The starting design is a nanobody set against the helices of a polyhydroxyalkanoic acid system family protein from Candidatus Accumulibacter.

Target: MSDIIIRRQHGKSLAEARASAEHMAAELKEEFDLDYIWIGNVMRFKRPGVAGELSVNDQTVALNIRLGLLLFALKPAIEREIHRFFDENFPS

Starting nanobody: QVQLVESGGGLVQAEGSLRLSCLVSGDIFSISRLGWYRQAPGKQREFVARITGLGTTDYADSVRGRFTISKDNSKKTLYLQMGSLQPEDTAVYYCRLKFFFTYWGQGTQVTVSS

Here is the predicted structure of the unmutated complex.
């Protein structure tokens, strides 16, 4: 079960949406110091205390994040910043 | 709203020490990447030191061994202990917070006289 779930319709070509998702993947890696791997259009990421997926198809982009105990206490703040981040990268 | 306010700058003799502070408003302090950057007159802003939310530190080669970055999550304050200061350390020092977005302070002047 995910603690943070974000989904947007992106209105881009799949190639453009994938490029935006790659930028977001790089930011998630930097922010959480995590490892990730792309399997097709799904990025799975993981470290102690944080795990999730970022996925893209030709219509939507989705992010699911699971938080460990220490970060769960900050969930409202983390979720607020991630929503702002999505709004900047996928406006509308 | 995240705001960063630096303090602790001033005039100091070469080989002296200063401690800079950066007070951060907002609820993301403890999980954010925090750092110090500096800008000397006529130069680009350059990296000095950073500390991650988990406490991992990194330093520019020019300050390694002389400066120490640290933080106090309960006070939402980032510190830079500067020792063995030299005239080339003269700059405006900026506090930086990054958590998806980058936030900067206004800067504090450090002047090292010979």
């Amino acid at each position: 079960m995910s603690d943070i779930i974000i989904r947007r319709q992106h209105g881009k070509s799949l190639a453009e949406a994938r490029a935006s998702a790659e930028h977001m993947a790089a930011e998630l890696k930097e922010e959480f110091d995590l490892d990730y791997i792309w399997i097709g259009n799904v990025m799975r990421f993981k470290r102690p205390g944080v795990a999730g997926e970022l996925s893209v198809n030709d219509q939507t982009v989705a992010l699911n994040i699971r938080l460990g105990l220490l970060l769960f206490a900050l969930k409202p703040a983390i979720e607020r910043e991630i929503h702002r981040f999505f709004d900047e990268n996928f406006p509308s | 709203q995240v705001q960063l306010v630096e303090s602790g700058g001033g005039l100091v003799q070469a080989e002296g020490s200063l401690r800079l502070s950066c007070l951060v408003s907002g609820d993301i302090f403890s999980i954010s990447r925090l750092g110090w950057y500096r800008q000397a007159p006529g130069k680009q802003r350059e990296f000095v030191a950073r500390i991650t939310g988990l406490g991992t530190t990194d330093y520019a080669d020019s300050v390694r061994g002389r400066f120490t970055i640290s933080k106090d999550n309960s006070k939402k304050t980032l510190y830079l202990q500067m020792g063995s200061l030299q005239p080339e350390d003269t700059a405006v020092y900026y506090c930086r917070l990054k958590f998806f977005f980058t936030y900067w302070g206004q800067g504090t002047q450090v002047t090292v006289s010979s």

Residues are numbered sequentially along each chain, not by an antibody scheme. All structures and binding outcomes here are computed, not measured.

From the binder's CDR3, F99 and F100 rest on a hydrophobic patch around target F32, while F101 and Y103 lie by target R84. Binder K98 and R33 form salt bridges with target glutamates, and CDR1 reaches target L74, A77 and I78. Each mutant is built on the running best and compared with it.

## Mutant 1

Binder D27 touches target A77 and forms a salt bridge with R80, binder I28 meets target E81, and binder I31 meets target L74 and I78. Should I expect D27E, I28F and I31L to boost binding?

Prediction: No, expect a large decline. No reliable pose emerges, so the contacts cannot explain it. The starting design remains the running best.

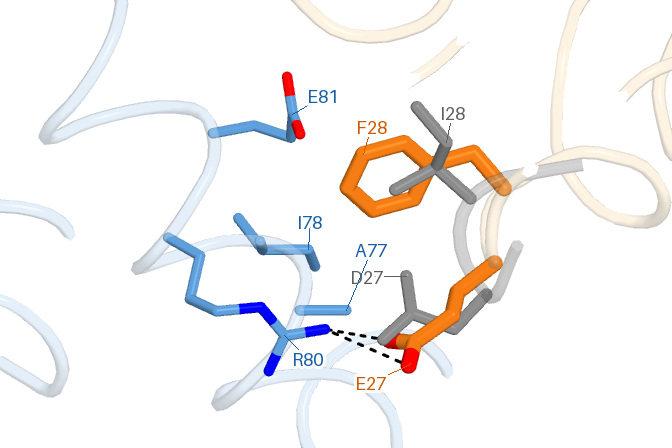
I28F and D27E near target A77, R80 and E81, with old side chains gray, new ones orange and target residues blue. Each close-up shows one of several predicted models, with close polar atoms joined by dashes; the text follows the consensus of the predictions, so the two can differ.

## Mutant 2

Binder D27 pairs with target R80, S30 grazes target L74, and F99 rests on target F32, I78 and E81. What's the verdict on D27E, S30P and F99Y?

Prediction: Unfavourable, with weaker binding and an uncertain pose. Proline may constrain CDR1, or tyrosine's hydroxyl may suit the hydrophobic patch poorly.

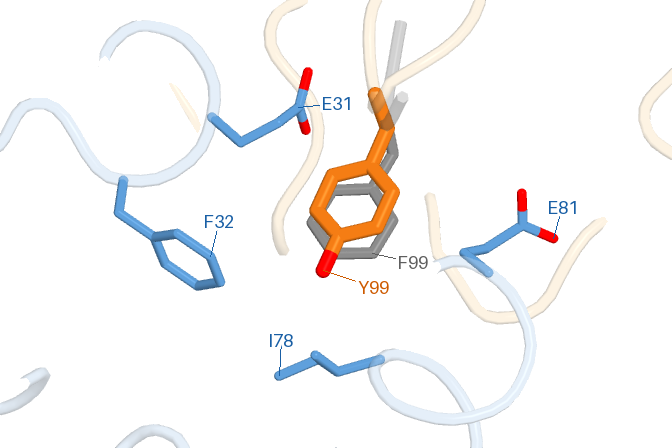
F99Y beside target F32, I78 and E81.

## Mutant 3

Binder I28 touches target E81, and F101 lies against target R84, F85 and E88. If you tried I28L and F101N, what outcome for binding would you anticipate?

Prediction: An improvement, and both replacements join the running best. Binder L28 reaches target A77 as well as E81. N101 keeps contact with target R84 and hydrogen-bonds to E81's side chain and backbone. A small amide plausibly suits this charged spot, although either replacement could account for the gain.

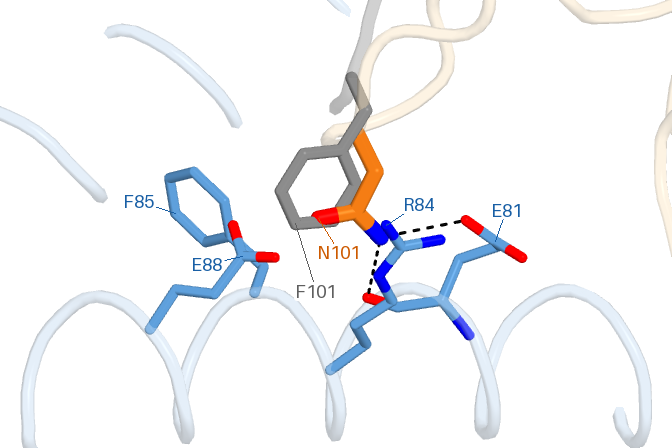
F101N among target E81, R84, F85 and E88.

## Mutant 4

Binder F99 and F100 cover target F32, with F100 also reaching target L28, I82 and F85, and N101 bonds to target E81. Would you expect F99L, F100V and N101L to destabilise the complex?

Prediction: Yes, it is likely much less stable. L99 keeps only target F32, V100 touches just E81 and F85, and L101 retains only a backbone hydrogen bond to E81 alongside its packing. The smaller side chains probably leave the patch underfilled.

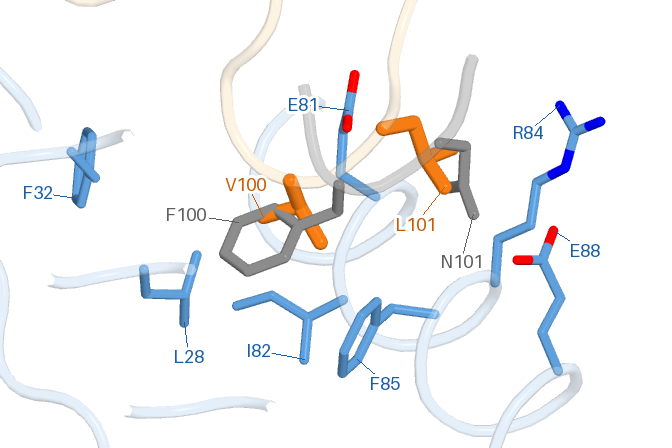
F100V and N101L near target F32, E81, R84 and F85.

## Mutant 5

Binder I31 sits on target L74 and I78, L54 in CDR2 brushes target D33, and N101 bonds to target E81. Tell me plainly: do I31F, L54Y and N101K help or harm binding?

Prediction: They harm it greatly, leaving no dependable pose. The rings may crowd the interface, and lysine would bring a positive charge close to target R84.

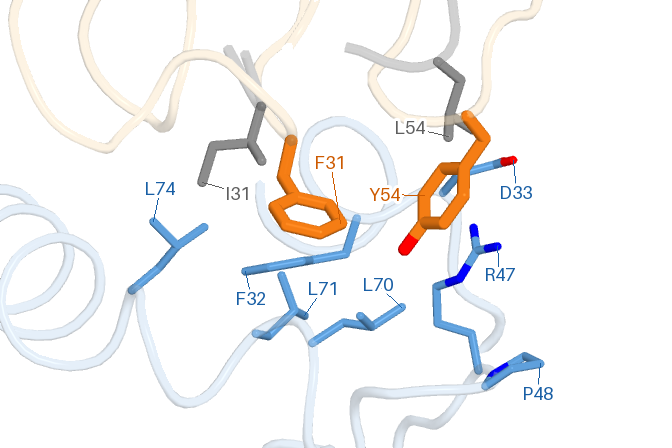
I31F and L54Y near target D33, L71 and L74.

## Mutant 6

Binder L54 hardly meets target D33, while F100 spans target E27, L28, E31, F32, I82 and F85. Should I expect L54N and F100I to boost binding?

Prediction: No, expect essentially no change, so neither is kept. N54 has no lasting contact. I100 gives up target E27, L28 and E31 but holds F32, I82 and F85 and adds E81, suggesting that an aromatic ring is dispensable here.

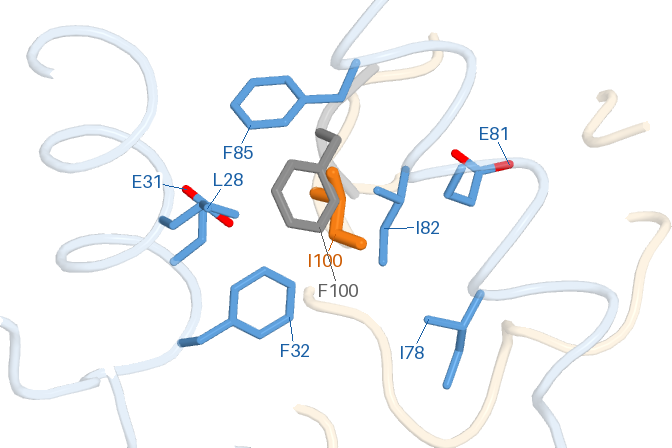
F100I among target F32, E81, I82 and F85.

## Mutant 7

Binder L28 touches target A77 and E81, I31 touches target L74 and I78, and F99 lies on target E31, F32, I78 and E81. What's the verdict on L28I, I31T and F99E?

Prediction: Strongly unfavourable, with much weaker binding and no settled pose. Two hydrophobic contact residues turn polar, and E99 would probably be repelled by the target's glutamates.

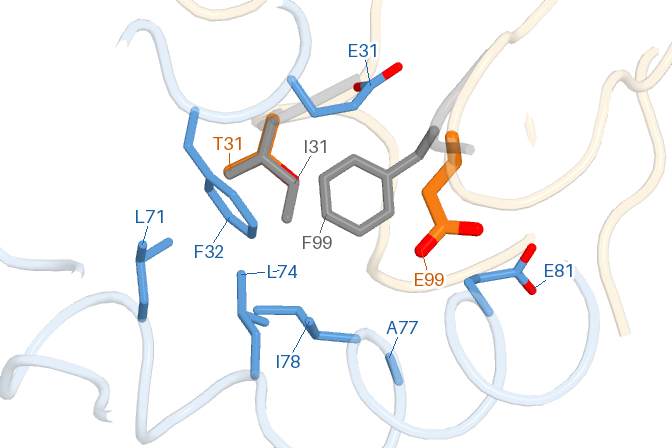
F99E and I31T, overlaid on the earlier pose, near target F32, L74, I78 and E81.

## Mutant 8

In the binder's CDR2, G53 and T56 make no lasting contact, and L54 skims target D33. What would you anticipate for binding with G53S, L54S and T56I?

Prediction: Essentially no change, and none is kept. No new side chain engages the target steadily, so this loop seems peripheral.

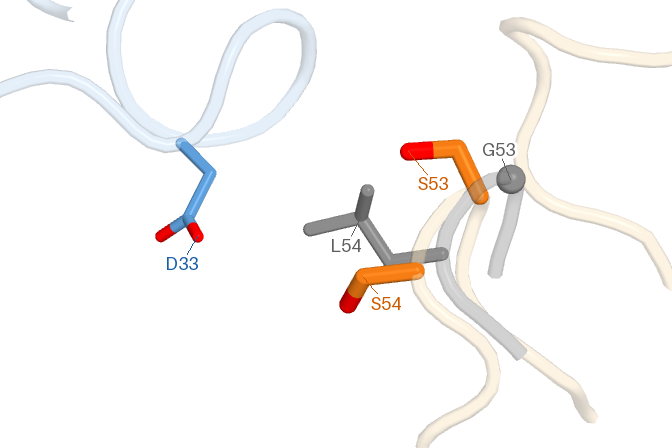
L54S and G53S near target D33.

## Mutant 9

Binder R33 forms salt bridges with target E27, E30 and E31, K98 pairs with target E27, and F99 lies on the hydrophobic patch. Would you expect R33Q, K98V and F99Y to destabilise the complex?

Prediction: Yes, it is likely destabilised. Q33 and V98 only graze target E31, which binder R96 now pairs with. Y99 keeps target F32 and I78, but binder F100 loses its hold on target E27 and E31. Removing both charges together may be costly, though F99Y, shared with mutant 2, is also suspect.

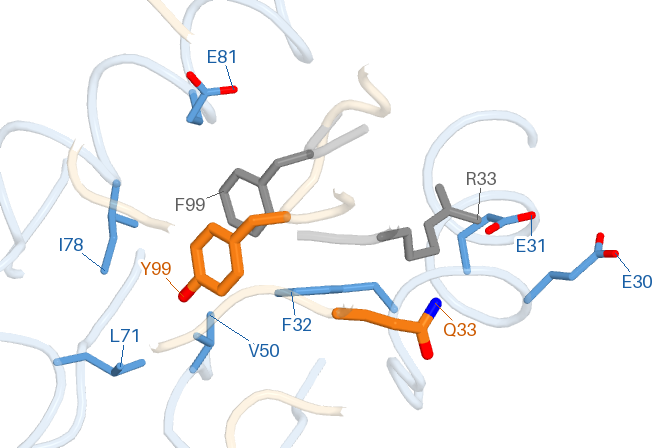
F99Y and R33Q near target E30, E31, F32 and I78.

## Mutant 10

Binder G53 has no steady partner, K98 pairs with target E27, and F100 spreads across the patch around target F32. Do G53S, K98S and F100I help or harm binding?

Prediction: They help, and all three enter the running best. S53 stays clear of the target, S98 brushes target E31, and I100 rests on target F32, E81, I82 and F85. Binder R96 gains a salt bridge to target E31, and binder I31 trades target I78 for L71. G53S and F100I appeared in neutral mutants, which points to K98S or the combination. Perhaps serine leaves R96 room.

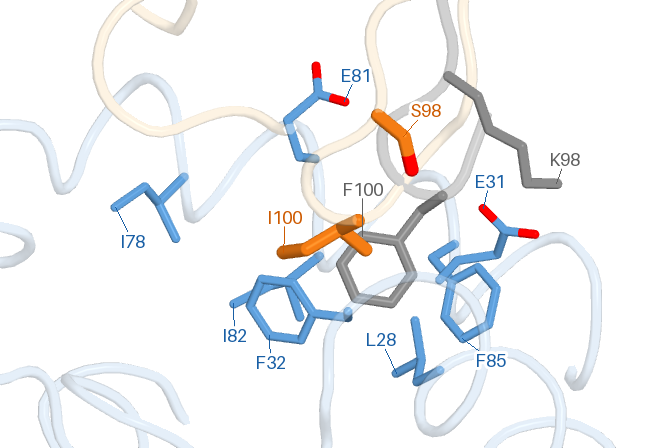
F100I and K98S near target E31, F32, I82 and F85.

## Mutant 11

Binder S98 grazes target E31, F99 covers target F32 and I78, and I100 meets target F32, E81, I82 and F85. Should I expect S98R, F99V and I100V to boost binding?

Prediction: No, expect a decline. The pose shifts, and R98 pairs with target E27 while binder R96 loses its salt bridge. V99 touches only target E81, and V100 moves toward target M24 and L28. Neither valine covers target F32, a likely source of the loss.

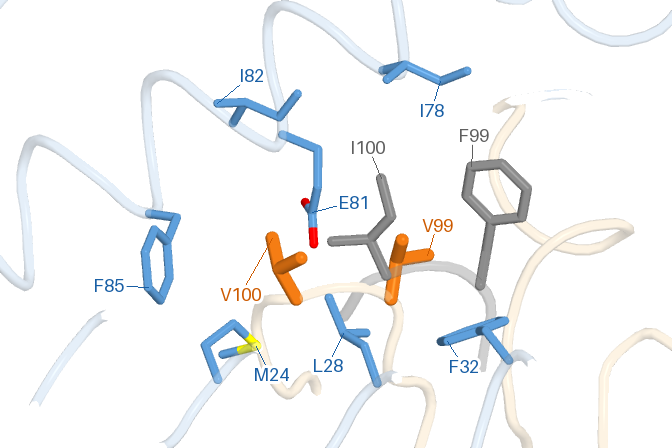
I100V and F99V near target M24, L28, F32 and E81.

## Mutant 12

Binder I31 rests on target L71 and L74, I100 sits in the hydrophobic patch, and N101 bonds to target E81 beside R84 and F85. What's the verdict on I31T, I100P and N101M?

Prediction: Very unfavourable, with far weaker binding and no trustworthy pose. Proline could distort CDR3, methionine lacks asparagine's hydrogen-bonding amide, and threonine offers less hydrophobic surface.

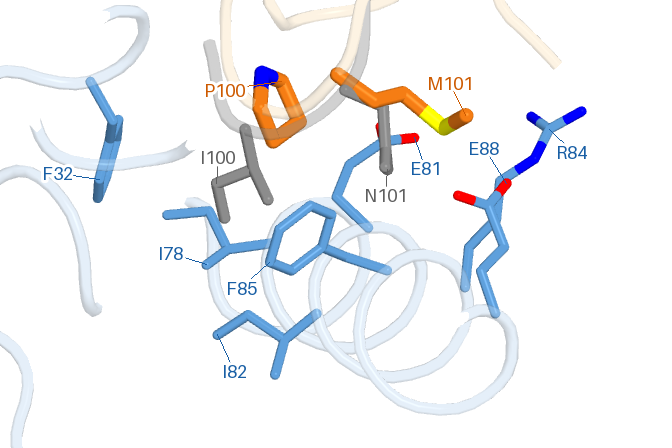
I100P and N101M, overlaid on the earlier pose, near target F32, E81, R84 and F85.

## Mutant 13

Binder R33 bonds to the backbone of target E30 and pairs with target D33. Binder L54 has no steady contact, and T102 just reaches target E31. What would you anticipate for binding with R33T, L54D and T102I?

Prediction: An improvement, and all three are carried forward. T33 and D54 make no lasting contact, I102 packs against target E31, and binder I31 regains target I78. The extra packing may outweigh the lost salt bridge, though no replacement is tested alone.

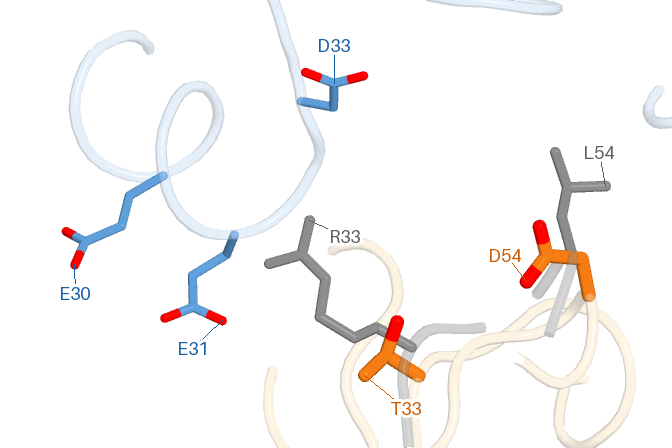
R33T and L54D near target E30, E31 and D33.

## Mutant 14

Binder I100 contacts target F32, E81, I82 and F85, and N101 hydrogen-bonds to target E81. Would you expect I100L and N101E to destabilise the complex?

Prediction: Yes, it is likely severely destabilised, with no convincing pose. Glutamate would put a negative charge against target E81, and leucine's different branching may fit less well.

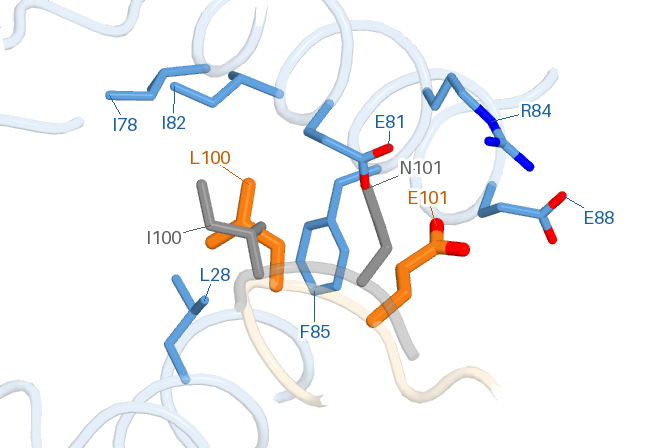
I100L and N101E near target E81, I82, R84 and F85.

## Mutant 15

Binder L28 touches target E81, F99 covers target F32 and I78, and I100 fills the space beside it. Do L28R, F99L and I100V help or harm binding?

Prediction: They harm it badly, and the pose is unresolved. As in mutant 4, shrinking both CDR3 residues probably sacrifices hydrophobic packing, while arginine's share is unknown.

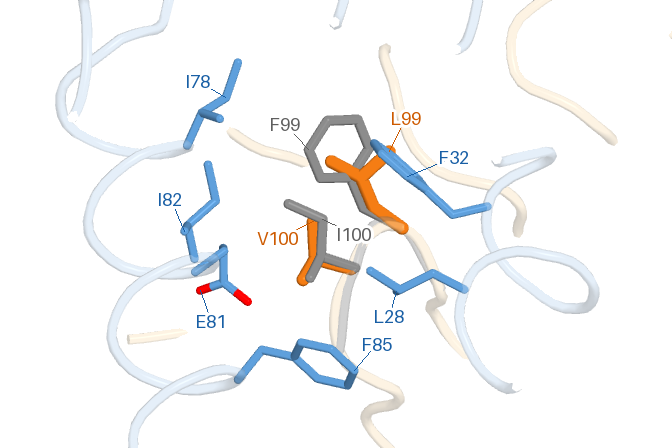
I100V and F99L, overlaid on the earlier pose, near target F32, I78, I82 and F85.

## Mutant 16

Binder D54 and D58 have no steady target partners, and S98 now hydrogen-bonds to target E31. Should I expect D54S, D58N and S98A to boost binding?

Prediction: No, expect a decline. S54 and N58 stay clear of the target, and A98 only skims target E31. The missing hydroxyl is the likeliest cause, though removing two negative charges could also matter.

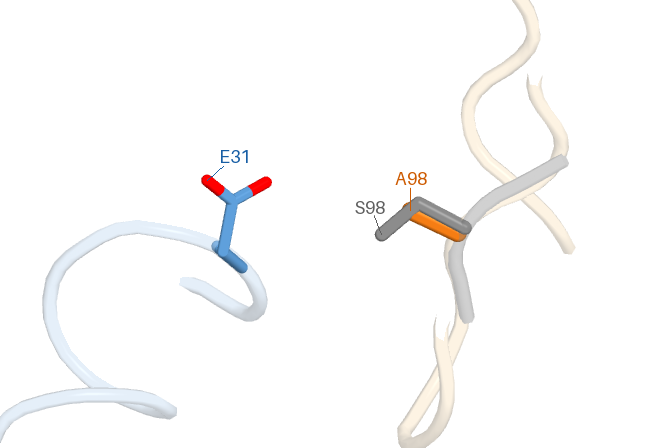
S98A beside target E31.

## What the target wants

Mutant 13 is the overall best, with a confidently modelled interface and far better predicted binding than the start. It carries I28L, R33T, G53S, L54D, K98S, F100I, F101N and T102I.

Final design: QVQLVESGGGLVQAEGSLRLSCLVSGDLFSISTLGWYRQAPGKQREFVARITSDGTTDYADSVRGRFTISKDNSKKTLYLQMGSLQPEDTAVYYCRLSFINIYWGQGTQVTVSS

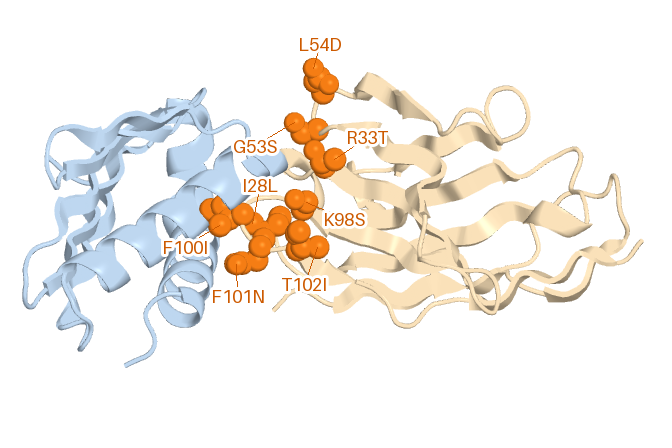
The whole final complex, with the target pale blue, the binder pale orange and side chains that differ from the start as orange spheres.

The predictions favor a hydrophobic centre: binder F99 on target F32 and I78, binder I100 on target F32, I82 and F85, and binder I31 on target L71, L74 and I78. Around it they favor well-placed hydrogen bonds. Binder N101 and Y103 bond to target E81, with Y103 also holding R84 and binder L28 packing on E81. Target E31 takes a salt bridge from binder R96, a hydrogen bond from S98 and packing from I102. The original positive charges at binder 33 and 98 appear dispensable, and CDR2 makes no steady contact.

The predictions disfavor replacing binder F99, I31 or N101, putting valine, leucine or proline at binder 100, and placing acidic side chains against target E81. Because replacements always come in groups, these preferences are inferred from patterns across mutants.